# Fitting a minibinder to a RapZ C-terminal domain

Let's begin with the surface our binder covers. It belongs to a RapZ C-terminal domain-containing protein from Corynebacterium, and it has a short strand flanked by acidic residues, running beside a largely hydrophobic helix face.

Here is the target, which may be one domain of the full protein: MIQFVSYGIKNGPPPAFDVLIDCLDLPDPSPVVLDTPGTTAEVAEVILGANPLVQSWLQVVTALVLERMKTDGSFTVAFACSAGWHRSPFAAEHVAAMLRAAGVEVAVCHRDLEVIG

And here is our starting design, a 75-residue minibinder: MTKEELEELARELAESYNNPERDENGRVVSRINFKPFSEFANGLEGYIESIKDPEEAEEEAEELKLLLFELLFGL

Here is the predicted structure of the unmutated complex.
Amino acid sequence: MIQFVSYGIKNGPPPAFDVLIDCLDLPDPSPVVLDTPGTTAEVAEVILGANPLVQSWLQVVTALVLERMKTDGSFTVAFACSAGWHRSPFAAEHVAAMLRAAGVEVAVCHRDLEVIG
Amino acid sequence: MTKEELEELARELAESYNNPERDENGRVVSRINFKPFSEFANGLEGYIESIKDPEEAEEEAEELKLLLFELLFGL
């Protein structure tokens, strides 16, 4: 089973992980979207629209996960941003959607959204 | 950015993504992040814009993208 966990580096120690995707340098949507979490289409549209290379990069991330599946049957991918509210939940959901479209089962947890939520 | 600089950037990017640093406890400290990828992609765009022949520009772009792909996935 592949597990995705999003989190904010400001919100305590990182979760356990095998692979870390650093989302800190993705476009920050917070100036435009303040009260809507990264799991929504609104935030996804802002981040993807800010730089078209984001989609391409997330496709590379997806390919890296698919490649690891060839040697590991179960592992955890952590996605990190500053607060765990926008960028890392967005990236985790976007990559998970691409994996699921390829027939891969992925469990997603947004560690820091459920506390706010 | 020159072709040689793009080739070196592709090698550095792939090495960083495939060989994450480890701390004193052996925990993975990954460098899978957006900025190095965006630098390669933007540099590639600038390089191919300097090529007047559209067919040659397309061939060069495909060559450099394939290089990155082969480095990332061991092909």
């Amino acid at each position: 089973m592949i597990q995705f966990v999003s989190y904010g580096i400001k919100n305590g120690p990182p979760p356990a992980f095998d692979v870390l995707i650093d989302c800190l340098d993705l476009p920050d949507p917070s100036p435009v979207v303040l009260d809507t979490p990264g799991t929504t289409a609104e935030v996804a549209e802002v981040i993807l629209g800010a730089n078209p290379l984001v989609q391409s990069w997330l496709q590379v991330v997806t390919a890296l996960v698919l490649e690891r599946m060839k040697t590991d049957g179960s592992f955890t991918v952590a996605f990190a941003c500053s607060a765990g509210w926008h960028r890392s939940p967005f990236a985790a959901e976007h990559v998970a959607a691409m994996l699921r479209a390829a027939g891969v089962e992925v469990a997603v947890c947004h560690r820091d959204l459920e506390v706010i939520g | 950015m020159t072709k040689e600089e793009l080739e070196e950037l592709a090698r550095e990017l792939a090495e960083s993504y495939n060989n994450p640093e480890r701390d004193e406890n052996g925990r993975v400290v990954s460098r899978i992040n957006f900025k190095p990828f965006s630098e390669f992609a933007n540099g590639l765009e600038g390089y191919i814009e300097s090529i007047k022949d559209p067919e040659e520009a397309e061939e060069e772009a495909e060559e450099l993208k394939l290089l990155l792909f082969e480095l990332l996935f061991g092909l």

The target's strand runs from Val19 to Asp22, with Phe17 and Asp18 just before it and Asp25 and Leu26 in the loop beyond. Its helix face extends from Leu53 through Trp57 and Leu64 to Arg68. The binder meets these with a loop, a short strand and parts of three helices.

Every structure and outcome here is a computed prediction, with no experimental measurement behind it. At each step, a script makes one or two swaps in the binder, and we compare the result with the best design so far.

## The binder's strand and second helix

Step 1 pairs I32F with F37Y. In the binder's strand, Ile32 touches the target's Ile21 and Leu64 and shares a backbone hydrogen bond with Asp22. Phe37, in the second helix, rests against the target's Ser56, Trp57 and Val60. The pair outperforms the start in silico, and we carry both forward. Phe32 now spans Trp57, Val60 and Leu64, while Tyr37 hydrogen-bonds to Ser56. Broader hydrophobic cover and a new polar contact may outweigh hydrogen bonds lost elsewhere, though we cannot divide the credit.

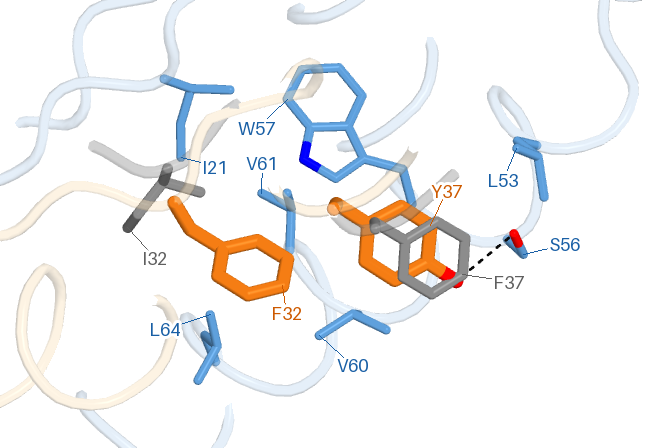
I32F and F37Y near target Ser56, Trp57, Val60 and Leu64, with old side chains gray, new ones orange and target residues blue. Throughout, dashed lines are the polar contacts of just the one model drawn; some don't hold up in repeat predictions, and the text doesn't count them.

Step 2 is F34M. Phe34, in the binder's second helix, lies among the target's Asp25, Leu26, Leu53, Val54 and Trp57. This swap is computed to be strongly unfavorable. Methionine keeps the hydrophobic neighbors but loses Asp25. A flexible chain probably fills this hollow less well than a flat, rigid ring.

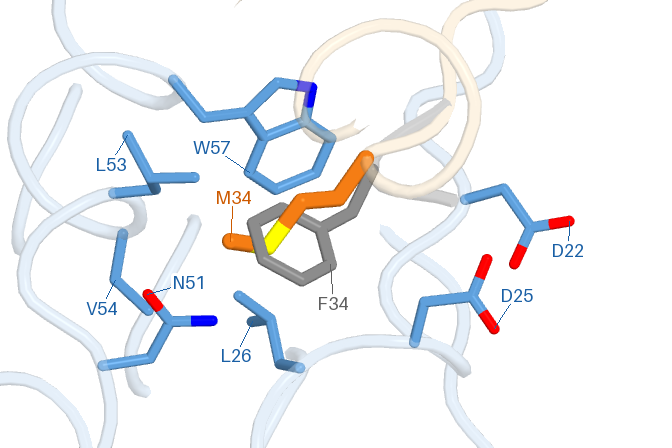
F34M among target Asp25, Leu26, Leu53, Val54 and Trp57.

Step 3 combines R31V with F34M. The binder's Arg31 only grazes target Leu20, and Phe34 occupies the hollow we just saw. The variant underperforms badly in silico, and its placement is too uncertain to read contacts from. Since F34M is costly alone, we learn little about valine.

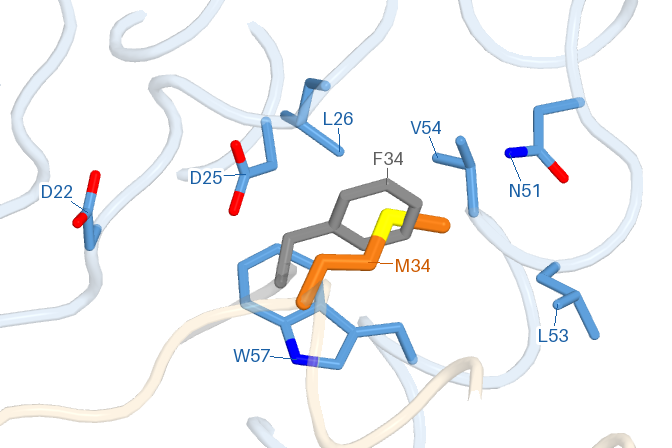
F34M beside target Leu26, Leu53 and Trp57.

In step 4 we have S30A and F32L. The binder's Ser30 pairs its backbone with target Asp18 and Leu20, touches Val19 and hydrogen-bonds to Arg68; Phe32 covers Trp57, Val60 and Leu64. The computed result is very unfavorable. Ala30 retains only the Leu20 bond. Leu32 pairs with the target's strand and touches Val61 and Leu64, but leaves Trp57 and Val60. Either loss could matter.

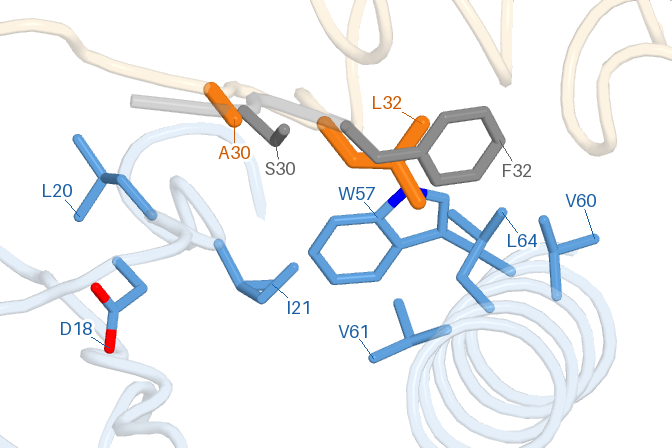
S30A and F32L with target Asp18, Leu20, Trp57 and Leu64.

Step 5 tries R31H, replacing the binder arginine that skims target Leu20. In silico, the outcome is essentially unchanged, so arginine stays. Histidine sits more fully against Leu20, and nearby backbone bonds rearrange without net benefit. This position seems to have some latitude.

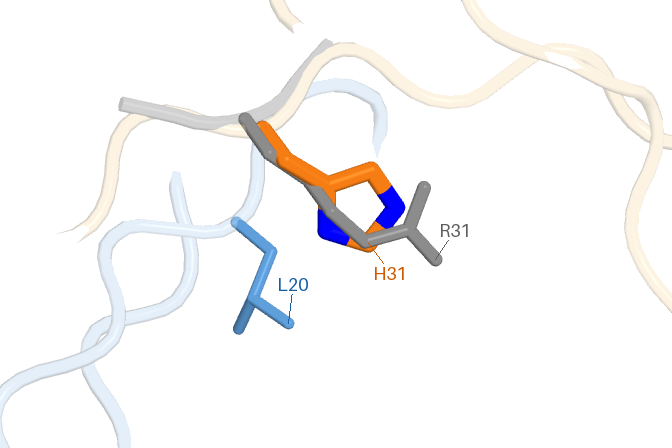
R31H next to target Leu20.

Step 6 makes F32V and F34M, replacing the binder's ring over target Trp57, Val60 and Leu64 and its ring beside Asp25 and Leu26. The design underperforms by a wide margin in silico. Val32 reaches Ile21, Trp57 and Leu64 but misses Val60, and Met34 loses both Asp25 and Leu26. Reduced cover is a plausible cause, although methionine alone could account for the drop.

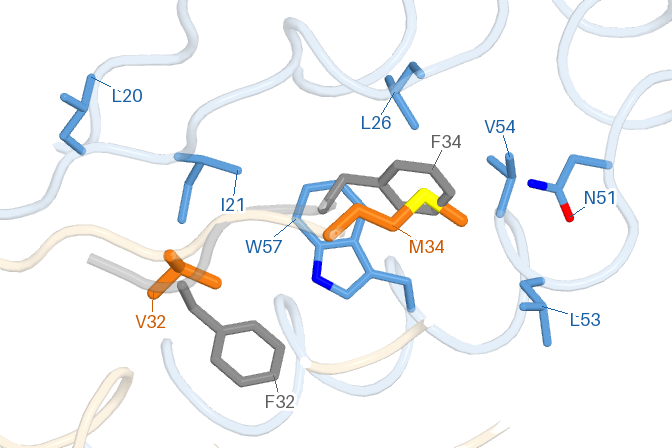
F32V and F34M near target Ile21, Leu26, Leu53 and Trp57.

Step 7 is A41F, farther along the binder's second helix, where alanine touches target Leu53. The swap is computed to be favorable, and it joins the best design so far. Phe41 has the same partner, but presumably buries more of that leucine. The binder's Phe32 also gains contact with Val61 and a backbone bond to Leu20, so part of the benefit may be indirect.

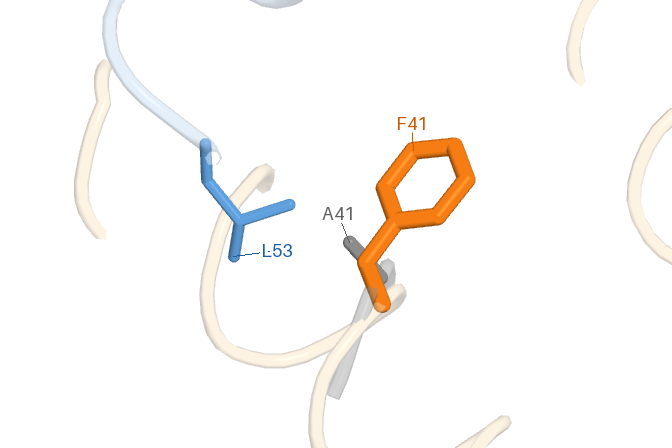
A41F beside target Leu53.

## Across the binder's loop, strand and helices

Step 8 brings F34L and F73Y. The binder's Phe34 fills its hollow and now shares a backbone bond with target Asp22. Phe73, in the third helix, lies against the target's Ala63, Leu64 and Glu67. Together the swaps are computed to be highly unfavorable, and no reliable arrangement of the complex emerges. Leucine may underfill the hollow, or the tyrosine hydroxyl may fit poorly.

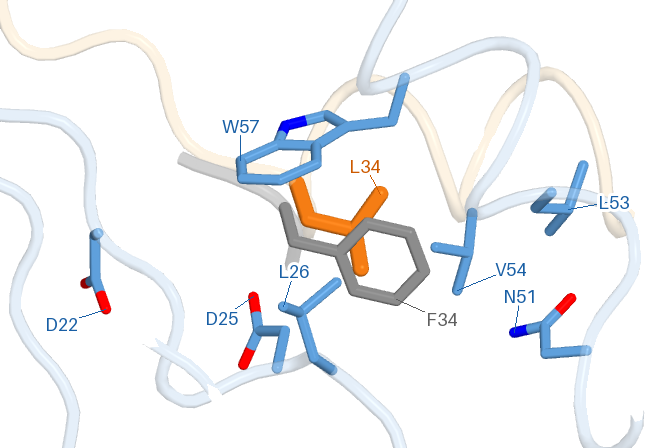
F34L amid target Asp22, Leu26, Leu53 and Trp57.

For step 9, the swaps are R27N and Y37A. The binder's Arg27, in the loop, leans on target Phe17, while Tyr37 contacts Leu53 and Trp57 and hydrogen-bonds to Ser56. This variant greatly underperforms in silico, with its position on the target unresolved. Alanine lacks both ring and hydroxyl, a likely cost, but the loop swap may contribute too.

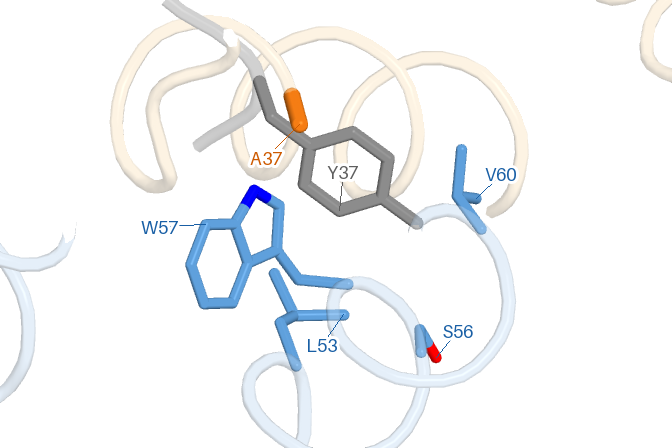
Y37A facing target Leu53, Ser56, Trp57 and Val60.

Step 10 joins R31Y and F32E. Binder Arg31 now rests on target Leu20, and Phe32 covers Trp57, Val60, Val61 and Leu64. The pair is computed to be severely unfavorable, and there is no trustworthy bound structure. I suspect the glutamate, since burying a charge among hydrophobic side chains is expensive, but it is not tested alone.

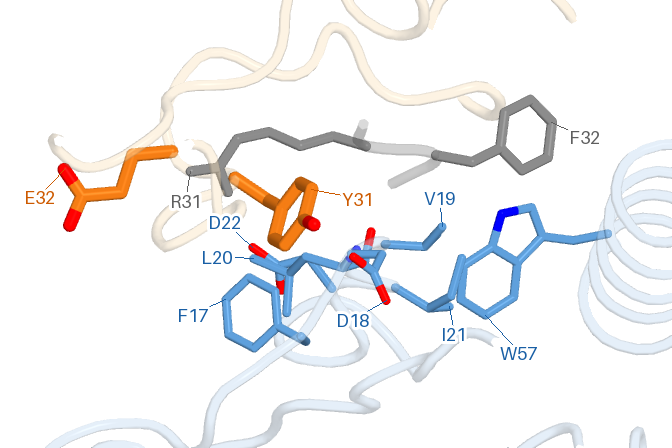
R31Y and F32E, laid onto the earlier design's pose, near target Leu20, Ile21 and Trp57.

Step 11 introduces S30W and S38I. Here the binder's Ser30 makes a backbone bond to target Leu20, and Ser38 just brushes Leu53. In silico, the variant underperforms heavily. Trp30 keeps the bond and adds Val19, while Ile38 only skirts Asn51 and Leu53. Meanwhile, binder Phe32 loses its hydrogen bond to Trp57, and Tyr37 its snug contact with Ser56. The added bulk may unsettle the neighboring fit.

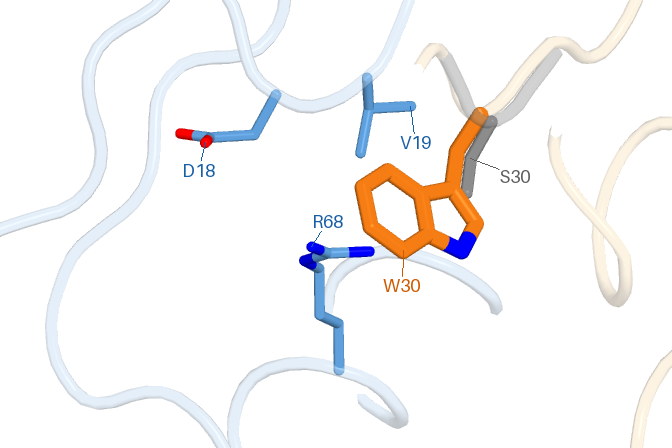
S30W near target Asp18, Val19 and Arg68.

Step 12 installs two tyrosines, R27Y and F34Y. The binder's Arg27 touches target Phe17, and Phe34 nestles between Leu26 and the helix face. The computed effect is sharply unfavorable, leaving the binding geometry uncertain. The hollow may have no room for a hydroxyl, though we cannot separate that from the loop swap.

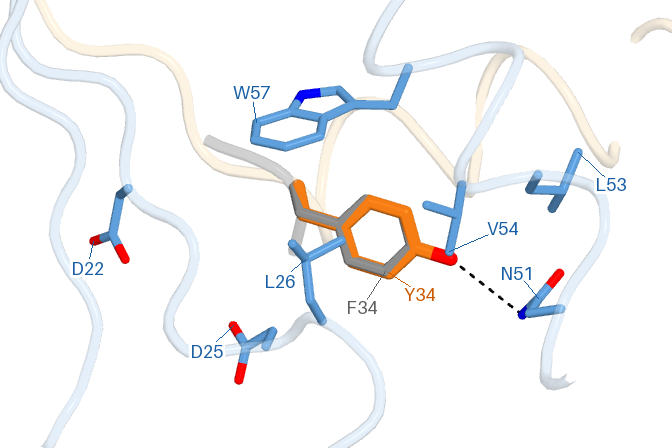
F34Y with target Asp25, Leu26, Val54 and Trp57.

Step 13 makes R27K and N33H. Binder Arg27 still lies against target Phe17, and Asn33, in the strand, touches Asp22 and hydrogen-bonds to its backbone. This design outperforms the best design so far in silico and takes its place. Lys27 forms a salt bridge with Asp18 and a hydrogen bond to the Phe17 backbone. His33 hydrogen-bonds to Asp22, and Phe32 gains a backbone bond there. Both new side chains plausibly suit this acidic edge, but neither is tested separately.

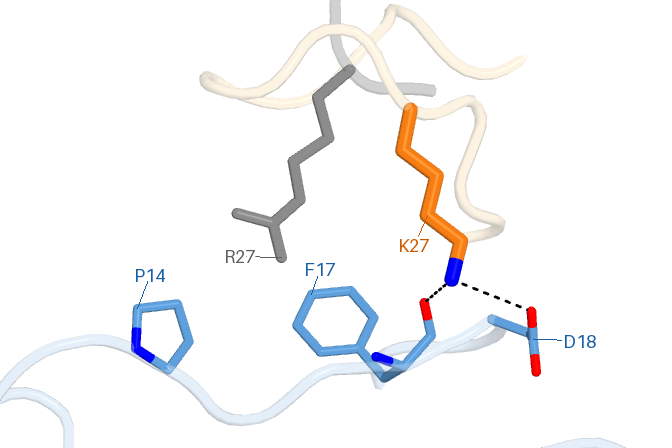
R27K near target Pro14, Phe17 and Asp18.

## Around the target's Leu64 and neighboring strand

Step 14 is Y17E with L72Q. The binder's Tyr17, in the first helix, and Leu72, in the third, both touch target Leu64. The swaps are computed to be deeply unfavorable. Glu17 hardly reaches Leu64, Gln72 only grazes Val60, and binder Phe32 slips off Trp57 and Val60. Polar replacements probably weaken the hydrophobic cluster around Leu64.

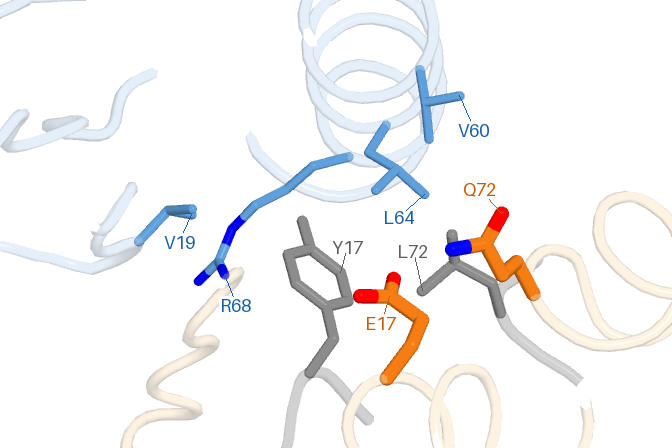
Y17E and L72Q around target Val60, Leu64 and Arg68.

Step 15 combines F32L and F73Y. Binder Phe32 covers target Trp57, Val60, Val61 and Leu64, while Phe73 contacts Val60, Ala63, Leu64 and Glu67. The result underperforms markedly in silico. Leu32 keeps its backbone bonds but otherwise touches only Ile21 and Val61, and Tyr73 gives up Val60 and Glu67. Preserved strand pairing apparently cannot make up for thinner cover on the helix.

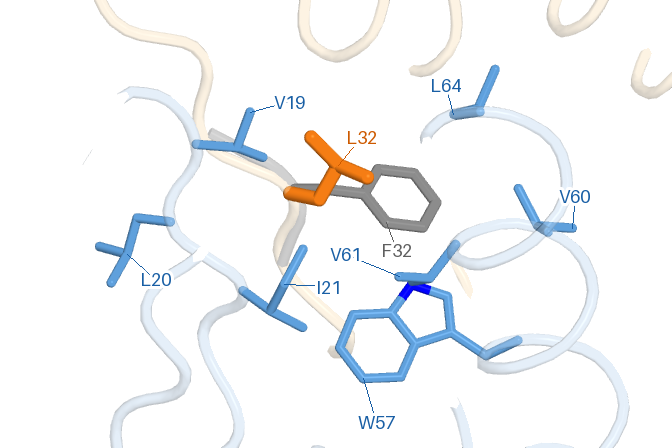
F32L between target Ile21 and the helix bearing Trp57, Val61 and Leu64.

Step 16 tries F32L with H33D. The binder's Phe32 spans that same helix face, and His33 hydrogen-bonds to target Asp22. This combination is computed to be very unfavorable. Leu32 again misses Trp57, and Asp33 puts a negative charge beside Asp22. Binder Arg31 gains a salt bridge to Asp22, but Lys27 loses its own to Asp18. Charge repulsion and the missing ring could both contribute.

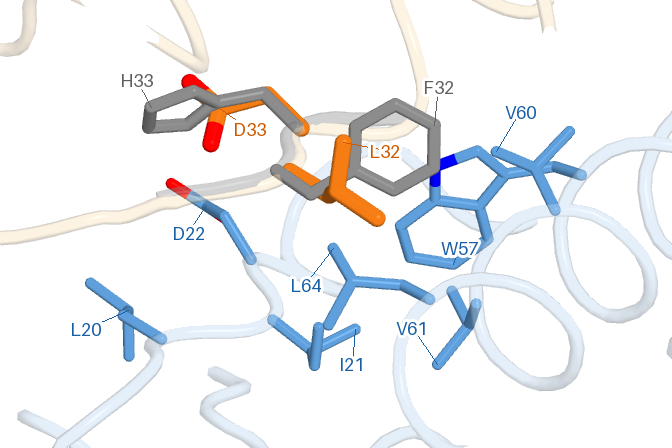
F32L and H33D near target Asp22, Trp57, Val60 and Leu64.

Step 17 is S30Y alone. Binder Ser30 pairs its backbone with target Asp18 and Leu20 and touches Val19. The swap underperforms substantially in silico. Yet tyrosine preserves those contacts and adds Arg68, so the contacts do not explain the loss.

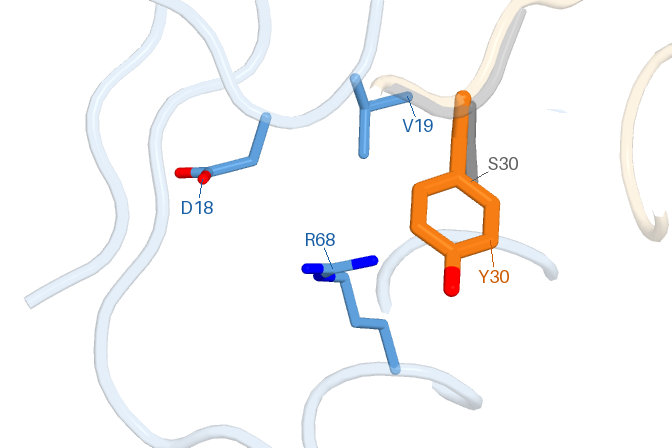
S30Y beside target Asp18, Val19 and Arg68.

## What this surface asks of a binder

The best design overall comes from step 13 and carries R27K, I32F, N33H, F37Y and A41F. It outperforms the start by a large margin in silico, with a confidently predicted interface.

Its sequence is: MTKEELEELARELAESYNNPERDENGKVVSRFHFKPYSEFFNGLEGYIESIKDPEEAEEEAEELKLLLFELLFGL

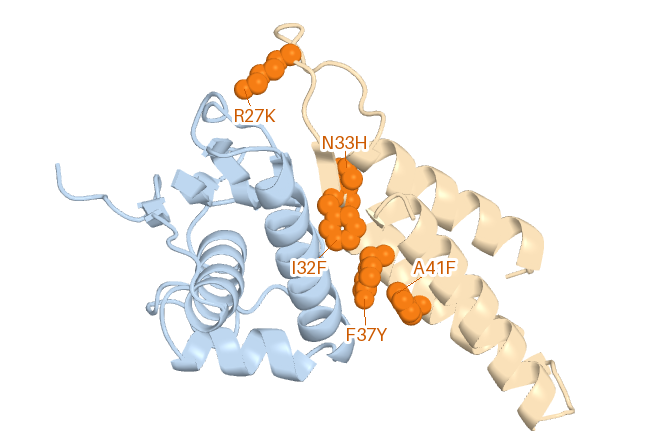
The whole final complex, with the target pale blue, the binder pale orange and side chains that differ from the start as orange spheres.

So what do the predictions favor? First, aromatic cover for the target's helix. Binder Phe32 spans Trp57, Val60, Val61 and Leu64, and Phe34 fills the hollow beside Leu26 and Val54. Tyr37 offers a hydroxyl to Ser56, and Phe41 covers Leu53. Around Leu64, the predictions favor keeping the binder's Tyr17, Leu72 and Phe73.

Second, they favor backbone pairing along the target's strand through binder positions 30, 32 and 34, with serine at 30. Lysine at 27 and histidine at 33 provide partners for the target's Asp18 and Asp22.

Finally, they argue against methionine at binder position 34 and tyrosine at 30, each costly on its own. Paired swaps also warn, less firmly, against smaller or charged residues at 32, leucine or tyrosine at 34, alanine at 37, polar replacements around Leu64, and an acid facing Asp22.